Q: What chemical problem does this site on major capsid protein 1 of Acidianus filamentous virus 1 pose?

A: It is mostly helical and rich in charged and polar side chains, with few hydrophobic ones. A binder has to compensate for stripping water from those groups while fitting closely against the helices.

Q: What are the starting sequences?

A: The target: MAKLNRKLRQDSTDRYKTKLYLWRNLGGLIPEDMAISVTESITADWKQYNDMMSKVRNETLDILKTNKVATEDYIGYIAFAEELAHQVWKNKNSSPDPNTANEASKTDLESKYSDVYGLDVTVLDAIYNAVIPIIMGGGS

The binder, a nanobody: QVQLVESGGGLVRTGGSLRLSCAASGSLSSGYAMKWYRQAPGLQREWIATISSKDRPSYASSVEGRFTGSRENEETVYLYLNNLEPEDTAVYYCEVTDYIRDENYWGQGTQVTVSS

Predicted structure:
């Protein structure tokens, strides 16, 4: 049980690290030789997005410290926070009913990270409550 | 590979009730959720309910109190639609997300029509 659960967490952490690295490099740190002409049309949007994700990450780290979360679980909670923030950002900008879409995102991601990866739902709730005003408060 | 079969749709008058069912066949992992969506003509597909693998139901605010989800077993869920209104007219879809395999499966949908 514990050994298998640790292996699943490690595999998930490696995938989230890779996804996060690619996202940051595609979103705000694309290679210079590709970036020149494409960057002019999308750079402001990606910089705003990356600044938002930075705030999300910092708030998440504060919540993890306050709740005395085990260091080995930090990557999982950060992955949850960033995946949630990405969905909430998309919902705000693309959904005709962002509040309902955010409810779906919350439910889906909490089920994934608590039921499958064993993270504490009370901490996930705290992260959700911190993420929403960062993203939704700026635009509505 | 998973196949989903919805059933229980039909024509009902305002204030009426229906029970939708969604049966999954095939191999699901131990980490999944079964979900209900609906799509009215000309609108985007709308999430309405989730039943987690641990039987926790969640609902969109628009249907909470009127719709109730329950699980019969690991592969079959129900959605009870009560106090139906014409605005509830839509094709209702079942979806399964397998979190471990990172896969999604959709049913073909079942039509619900609420007449005044």
């Amino acid at each position: 049980m514990a050994k298998l659960n640790r292996k699943l967490r490690q595999d998930s952490t490696d995938r989230y690290k890779t996804k996060l690295y690619l996202w940051r490099n595609l979103g705000g740190l694309i290679p210079e030789d590709m970036a020149i002409s494409v960057t002019e049309s999308i750079t402001a949007d990606w910089k705003q997005y990356n600044d938002m994700m930075s705030k999300v990450r910092n708030e998440t780290l504060d919540i993890l410290k306050t709740n005395k979360v085990a260091t080995e679980d930090y990557i999982g909670y950060i992955a949850f926070a960033e995946e949630l923030a990405h969905q909430v950002w998309k919902n705000k900008n693309s959904s005709p009913d962002p509040n309902t879409a955010n409810e779906a995102s919350k439910t889906d991601l909490e089920s994934k990270y608590s039921d499958v990866y064993g993270l504490d739902v009370t901490v996930l709730d705290a992260i959700y409550n911190a993420v929403i005003p960062i993203i939704m408060g700026g635009g509505s | 590979q998973v196949q989903l079969v919805e059933s229980g749709g039909g024509l009902v008058r305002t204030g009426g009730s229906l029970r939708l069912s969604c049966a999954a066949s095939g191999s699901l992992s131990s980490g999944y959720a079964m979900k209900w969506y609906r799509q009215a003509p000309g609108l985007q597909r709308e999430w309405i309910a989730t039943i987690s693998s641990k039987d926790r139901p969640s609902y969109a605010s628009s249907v909470e109190g009127r719709f109730t989800g329950s699980r019969e077993n690991e592969e079959t869920v129900y959605l009870y639609l009560n106090n139906l209104e014409p605005e509830d007219t839509a094709v209702y879809y079942c979806e399964v997300t397998d979190y471990i395999r990172d896969e999604n499966y959709w049913g073909q949908g079942t039509q619900v029509t609420v007449s005044s």

Numbering is sequential along each chain, not an antibody scheme. All structures and binding changes here come from computational prediction rather than measurement. Each candidate makes one replacement in the incumbent, the best binder so far.

Q: Ser58 in the binder's CDR2 rests against target Thr107. Is Ser58→Thr expected to increase affinity?

A: No, a large decrease is expected. The candidate has no reliable docking arrangement, so its contacts are unknown. There may be too little room for an extra methyl group.

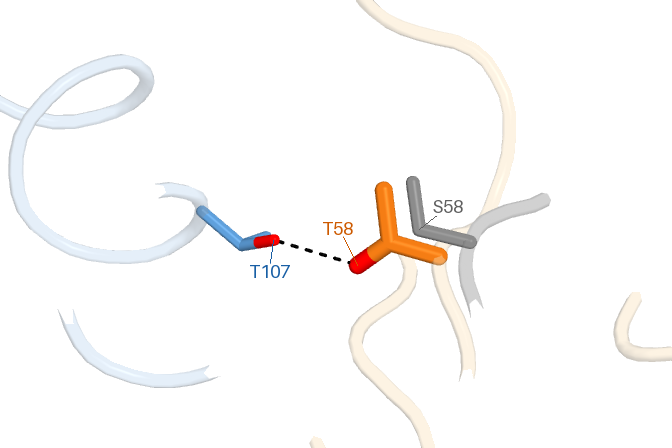
Ser58→Thr beside target Thr107, with the old side chain gray, the new one orange and the target blue. The close-ups each come from a single predicted structure, whose polar contacts are dashed; some don't hold up in repeat predictions, and the text doesn't count them.

Q: Lys54 in CDR2 lies against target Asp115 and hydrogen-bonds to its backbone. Does Lys54→His leave affinity intact?

A: No, predicted affinity drops sharply, and the binder's placement becomes uncertain. Histidine is shorter and mostly uncharged, so it probably suits this acidic spot less well.

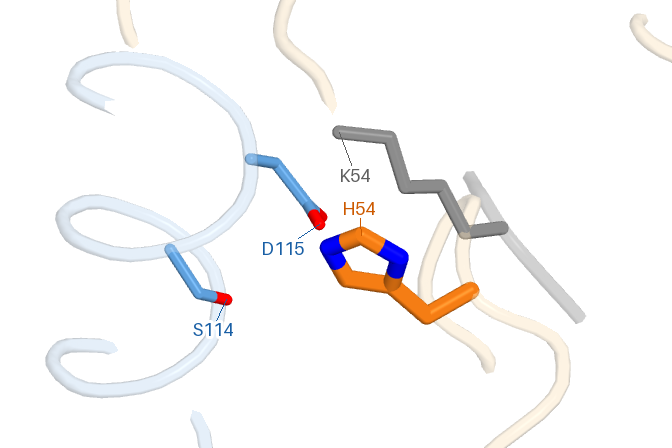
Lys54→His with target Ser114 and Asp115.

Q: Tyr59 in CDR2 only grazes target Glu103. Would Tyr59→Val be preferred over the incumbent?

A: Yes, it is predicted to bind better and becomes the incumbent. Valine also just grazes Glu103, so contacts don't explain the gain. Its preference for extended backbone might help the local strand.

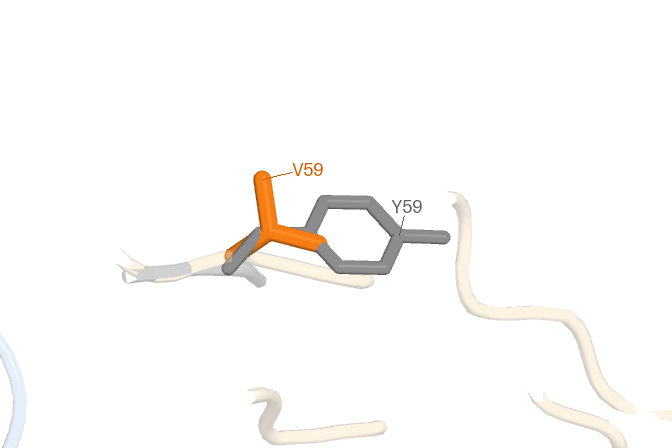
Tyr59→Val, with no target residue close enough to draw.

Q: Ser52 in CDR2 hydrogen-bonds to target Asp115. Is Ser52→Tyr favourable or unfavourable?

A: Strongly unfavourable in the prediction, with no dependable binding geometry. Tyrosine keeps a hydroxyl but holds it much farther out, on a ring that probably crowds the helix.

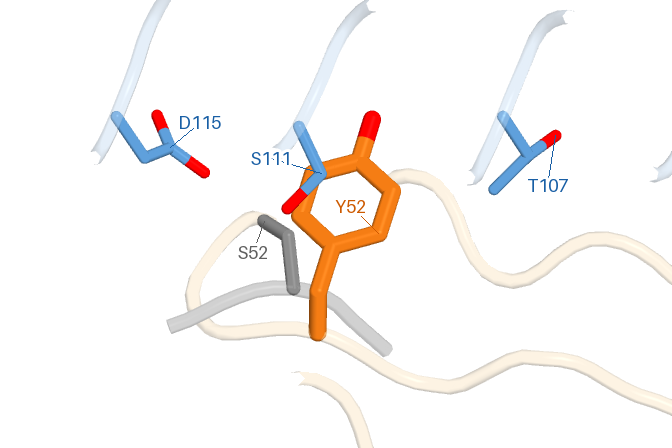
Ser52→Tyr with target Thr107, Ser111 and Asp115.

Q: Tyr99 in CDR3 hydrogen-bonds to the side chain and backbone of target Asp108, and packs against Asp108, Ser111, Lys112 and Val116. Should Tyr99→Gln raise affinity?

A: No, a steep fall is expected, and no clear complex emerges. Glutamine can form hydrogen bonds but presumably cannot replace the ring's broad packing surface.

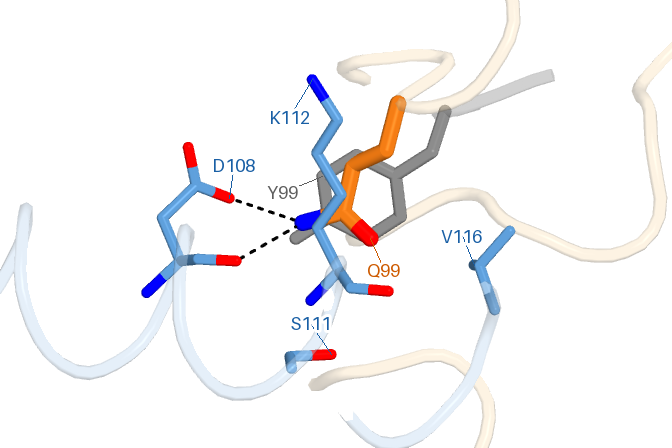
Tyr99→Gln with target Asp108, Ser111, Lys112 and Val116.

Q: Does affinity survive Tyr99→Glu, which puts an acid where the ring meets target Lys112 and Asp108?

A: No, computed affinity drops heavily, and the docking is unresolved. Any attraction to Lys112 likely fails to offset losing the ring and bringing a negative charge near Asp108.

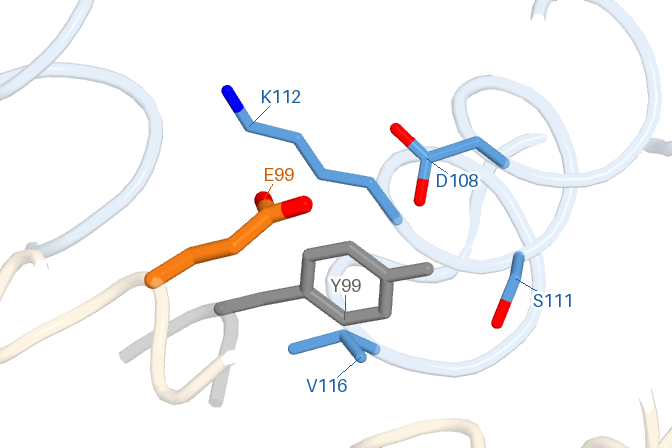
Tyr99→Glu laid onto the earlier design's pose, with target Asp108, Ser111, Lys112 and Val116.

Q: Would Tyr99→Arg, placing a positive charge by target Asp108, be preferred?

A: No, the incumbent is predicted to bind far better. This candidate also lacks a trustworthy placement. With both charges failing, the missing aromatic ring looks like the common problem.

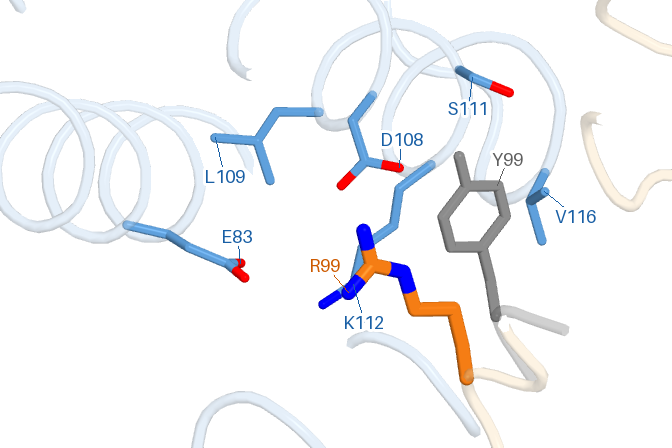
Tyr99→Arg laid onto the earlier design's pose, with target Glu83, Asp108, Leu109, Ser111, Lys112 and Val116.

Q: Tyr32 in CDR1 makes only glancing contact with target Val116. Does Tyr32→Leu help or hurt binding?

A: It is predicted to hurt greatly, leaving the binder's position in doubt. So slight a contact doesn't explain that. The tyrosine may support the binder's own loops.

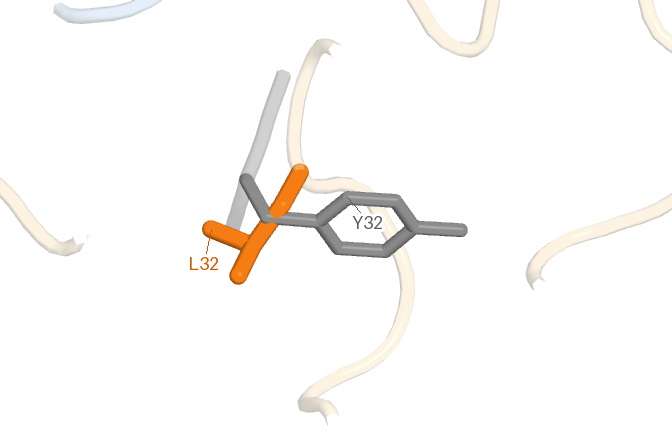
Tyr32→Leu laid onto the earlier design's pose, with no target residue near enough to show.

Q: Gly31 in CDR1 also just brushes target Val116. Is an affinity gain expected from Gly31→Phe?

A: No, a decrease is expected. Phenylalanine packs against target Asp115 and Val116, but binder Trp47 loses its packing with target Thr107, as does binder Tyr99 with target Asp108. The added bulk may shift the binder off better contacts.

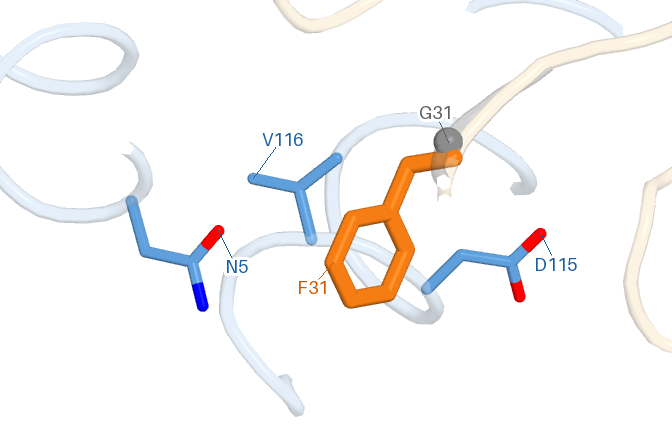
Gly31→Phe with target Asn5, Asp115 and Val116.

Q: Back at the tyrosine that spans target Asp108 to Val116, does Tyr99→Asp preserve affinity?

A: No, modelled affinity falls a long way, with no convincing arrangement of the pair. Like the other replacements here, aspartate gives up the ring, and it may also repel Asp108.

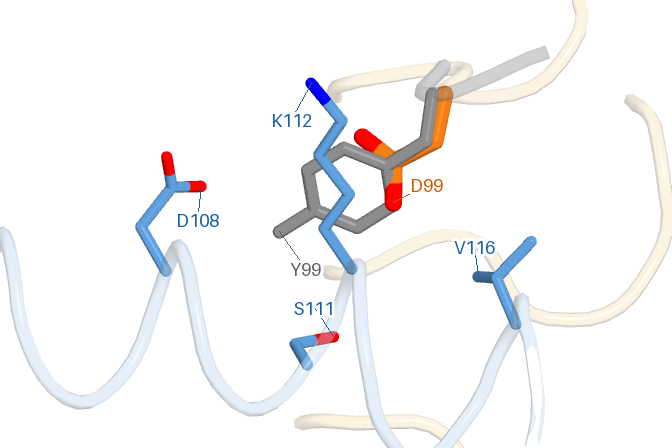
Tyr99→Asp laid onto the earlier design's pose, with target Asp108, Ser111, Lys112 and Val116.

Q: Ser58 still sits against target Thr107. Would Ser58→Gly be chosen over the incumbent?

A: Yes, it is predicted to bind better, and it is carried forward alongside Val59. Glycine hardly contacts Thr107, and binder Trp47 stops packing against that residue too. Given the threonine result, less bulk may let CDR2 settle more comfortably, though no new contact demonstrates this.

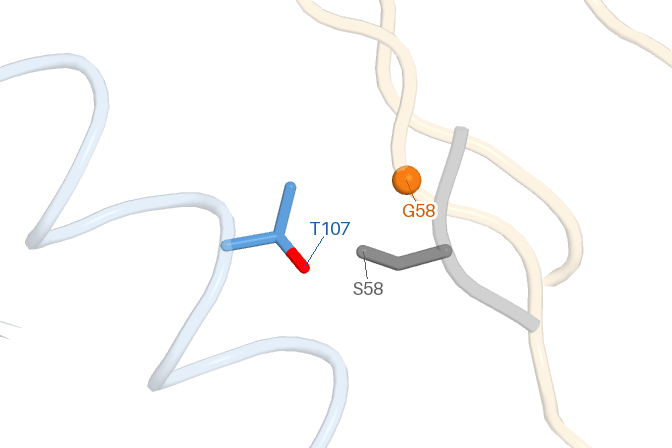
Ser58→Gly beside target Thr107.

Q: Ile100 in CDR3 lightly touches target Val116. Is Ile100→Trp favourable or unfavourable?

A: Unfavourable, by the prediction. Tryptophan does pack against Val116, so the contacts don't account for the loss. As at binder position 31, a large ring may be awkward to accommodate here.

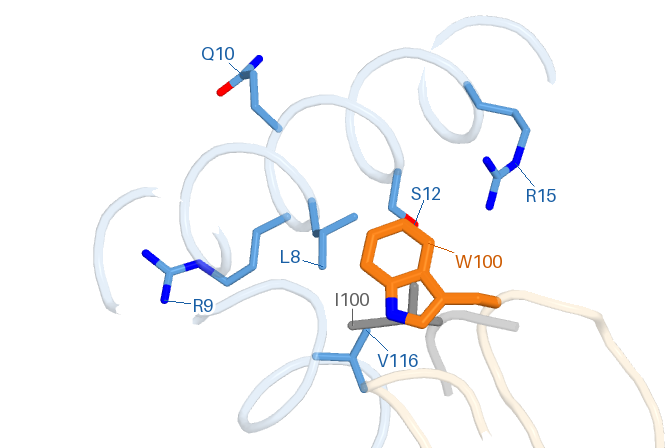
Ile100→Trp with target Leu8, Arg9, Gln10, Ser12, Arg15 and Val116.

Q: Ser29 in CDR1 has no lasting contact with the target. Should Ser29→Asn strengthen binding?

A: No, weaker binding is expected. Asparagine forms no lasting contact either, leaving the cause unclear. A change in loop shape is one possibility.

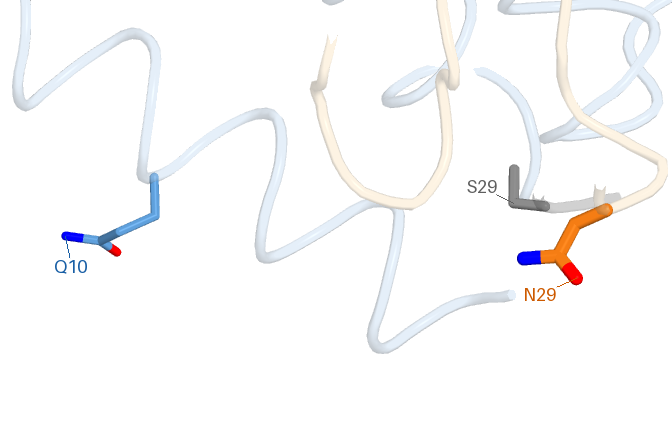
Ser29→Asn with target Gln10.

Q: Pro57 in CDR2 makes no persistent target contact. Does Pro57→Leu leave affinity as it is?

A: No, predicted affinity actually increases, and this becomes the incumbent. Leucine makes no persistent contact itself, but binder Lys54 recovers the hydrogen bond to the target's Asp115 backbone seen at the start, and binder Arg56 gains packing against target Ser111. Removing proline's backbone constraint may let these neighbours sit better.

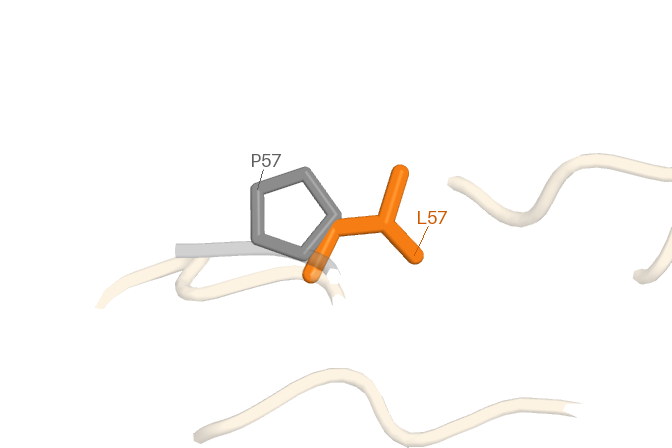
Pro57→Leu, with no target residue within drawing distance.

Q: Ser52 retains its hydrogen bond to target Asp115. Would Ser52→Asn be preferred?

A: No, the incumbent is predicted to bind better. Asparagine hydrogen-bonds to target Ser111 and Asp115 and packs against Ser111, while binder Trp47 regains target Thr107. However, binder Arg56 loses its packing with Ser111. As with tyrosine, a larger residue seems to crowd this spot, despite the added hydrogen bond.

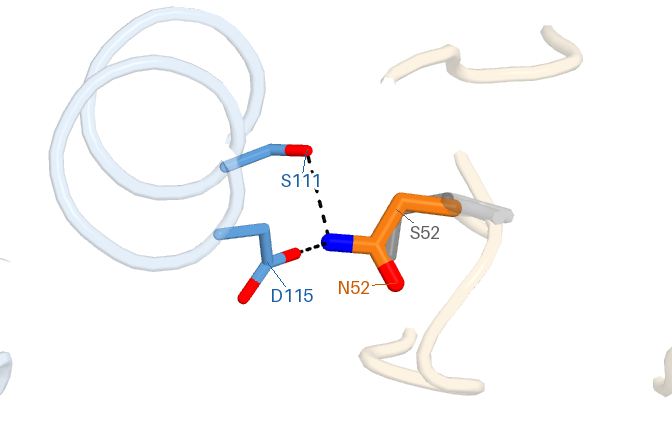
Ser52→Asn with target Ser111 and Asp115.

Q: Which design is best overall?

A: The one combining Tyr59→Val, Ser58→Gly and Pro57→Leu. It is predicted to bind far better than the start, with moderate confidence in the modelled interface.

Its sequence: QVQLVESGGGLVRTGGSLRLSCAASGSLSSGYAMKWYRQAPGLQREWIATISSKDRLGVASSVEGRFTGSRENEETVYLYLNNLEPEDTAVYYCEVTDYIRDENYWGQGTQVTVSS

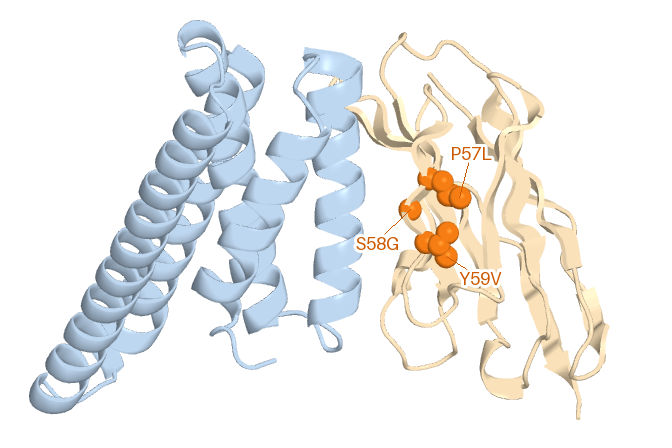
The whole final complex, with the target pale blue, the binder pale orange and the side chains that differ from the start as orange spheres.

Q: What does this target want from a binder?

A: The predictions favor polar partners for its acidic residues. Target Asp115 takes a salt bridge from binder Arg56, a hydrogen bond from the small Ser52 and a backbone hydrogen bond from Lys54. Arg56 also hydrogen-bonds to target Ser114 and packs against Ser111 and Val121. Target Asp108 pairs with binder Lys35 and with Tyr99, whose combination of ring and hydroxyl no tested replacement matches.

The binder's Ser61 hydrogen-bonds to target Glu103, Trp47 covers Glu103 and Ala104, Thr50 meets Thr107, and Gln44 meets Pro96. These four, along with Lys35 and Arg56, are never varied, so their roles rest on modelled contacts alone.

Beside those contacts, the predictions favor leucine at binder position 57, glycine at 58 and valine at 59, all with little direct target contact. They argue against enlarging binder positions 52 and 58, adding big rings at 31 or 100, and giving up Tyr99, Lys54, Tyr32 or Ser29 for the residues tried. On this surface, extra contacts alone do not mean better predicted binding.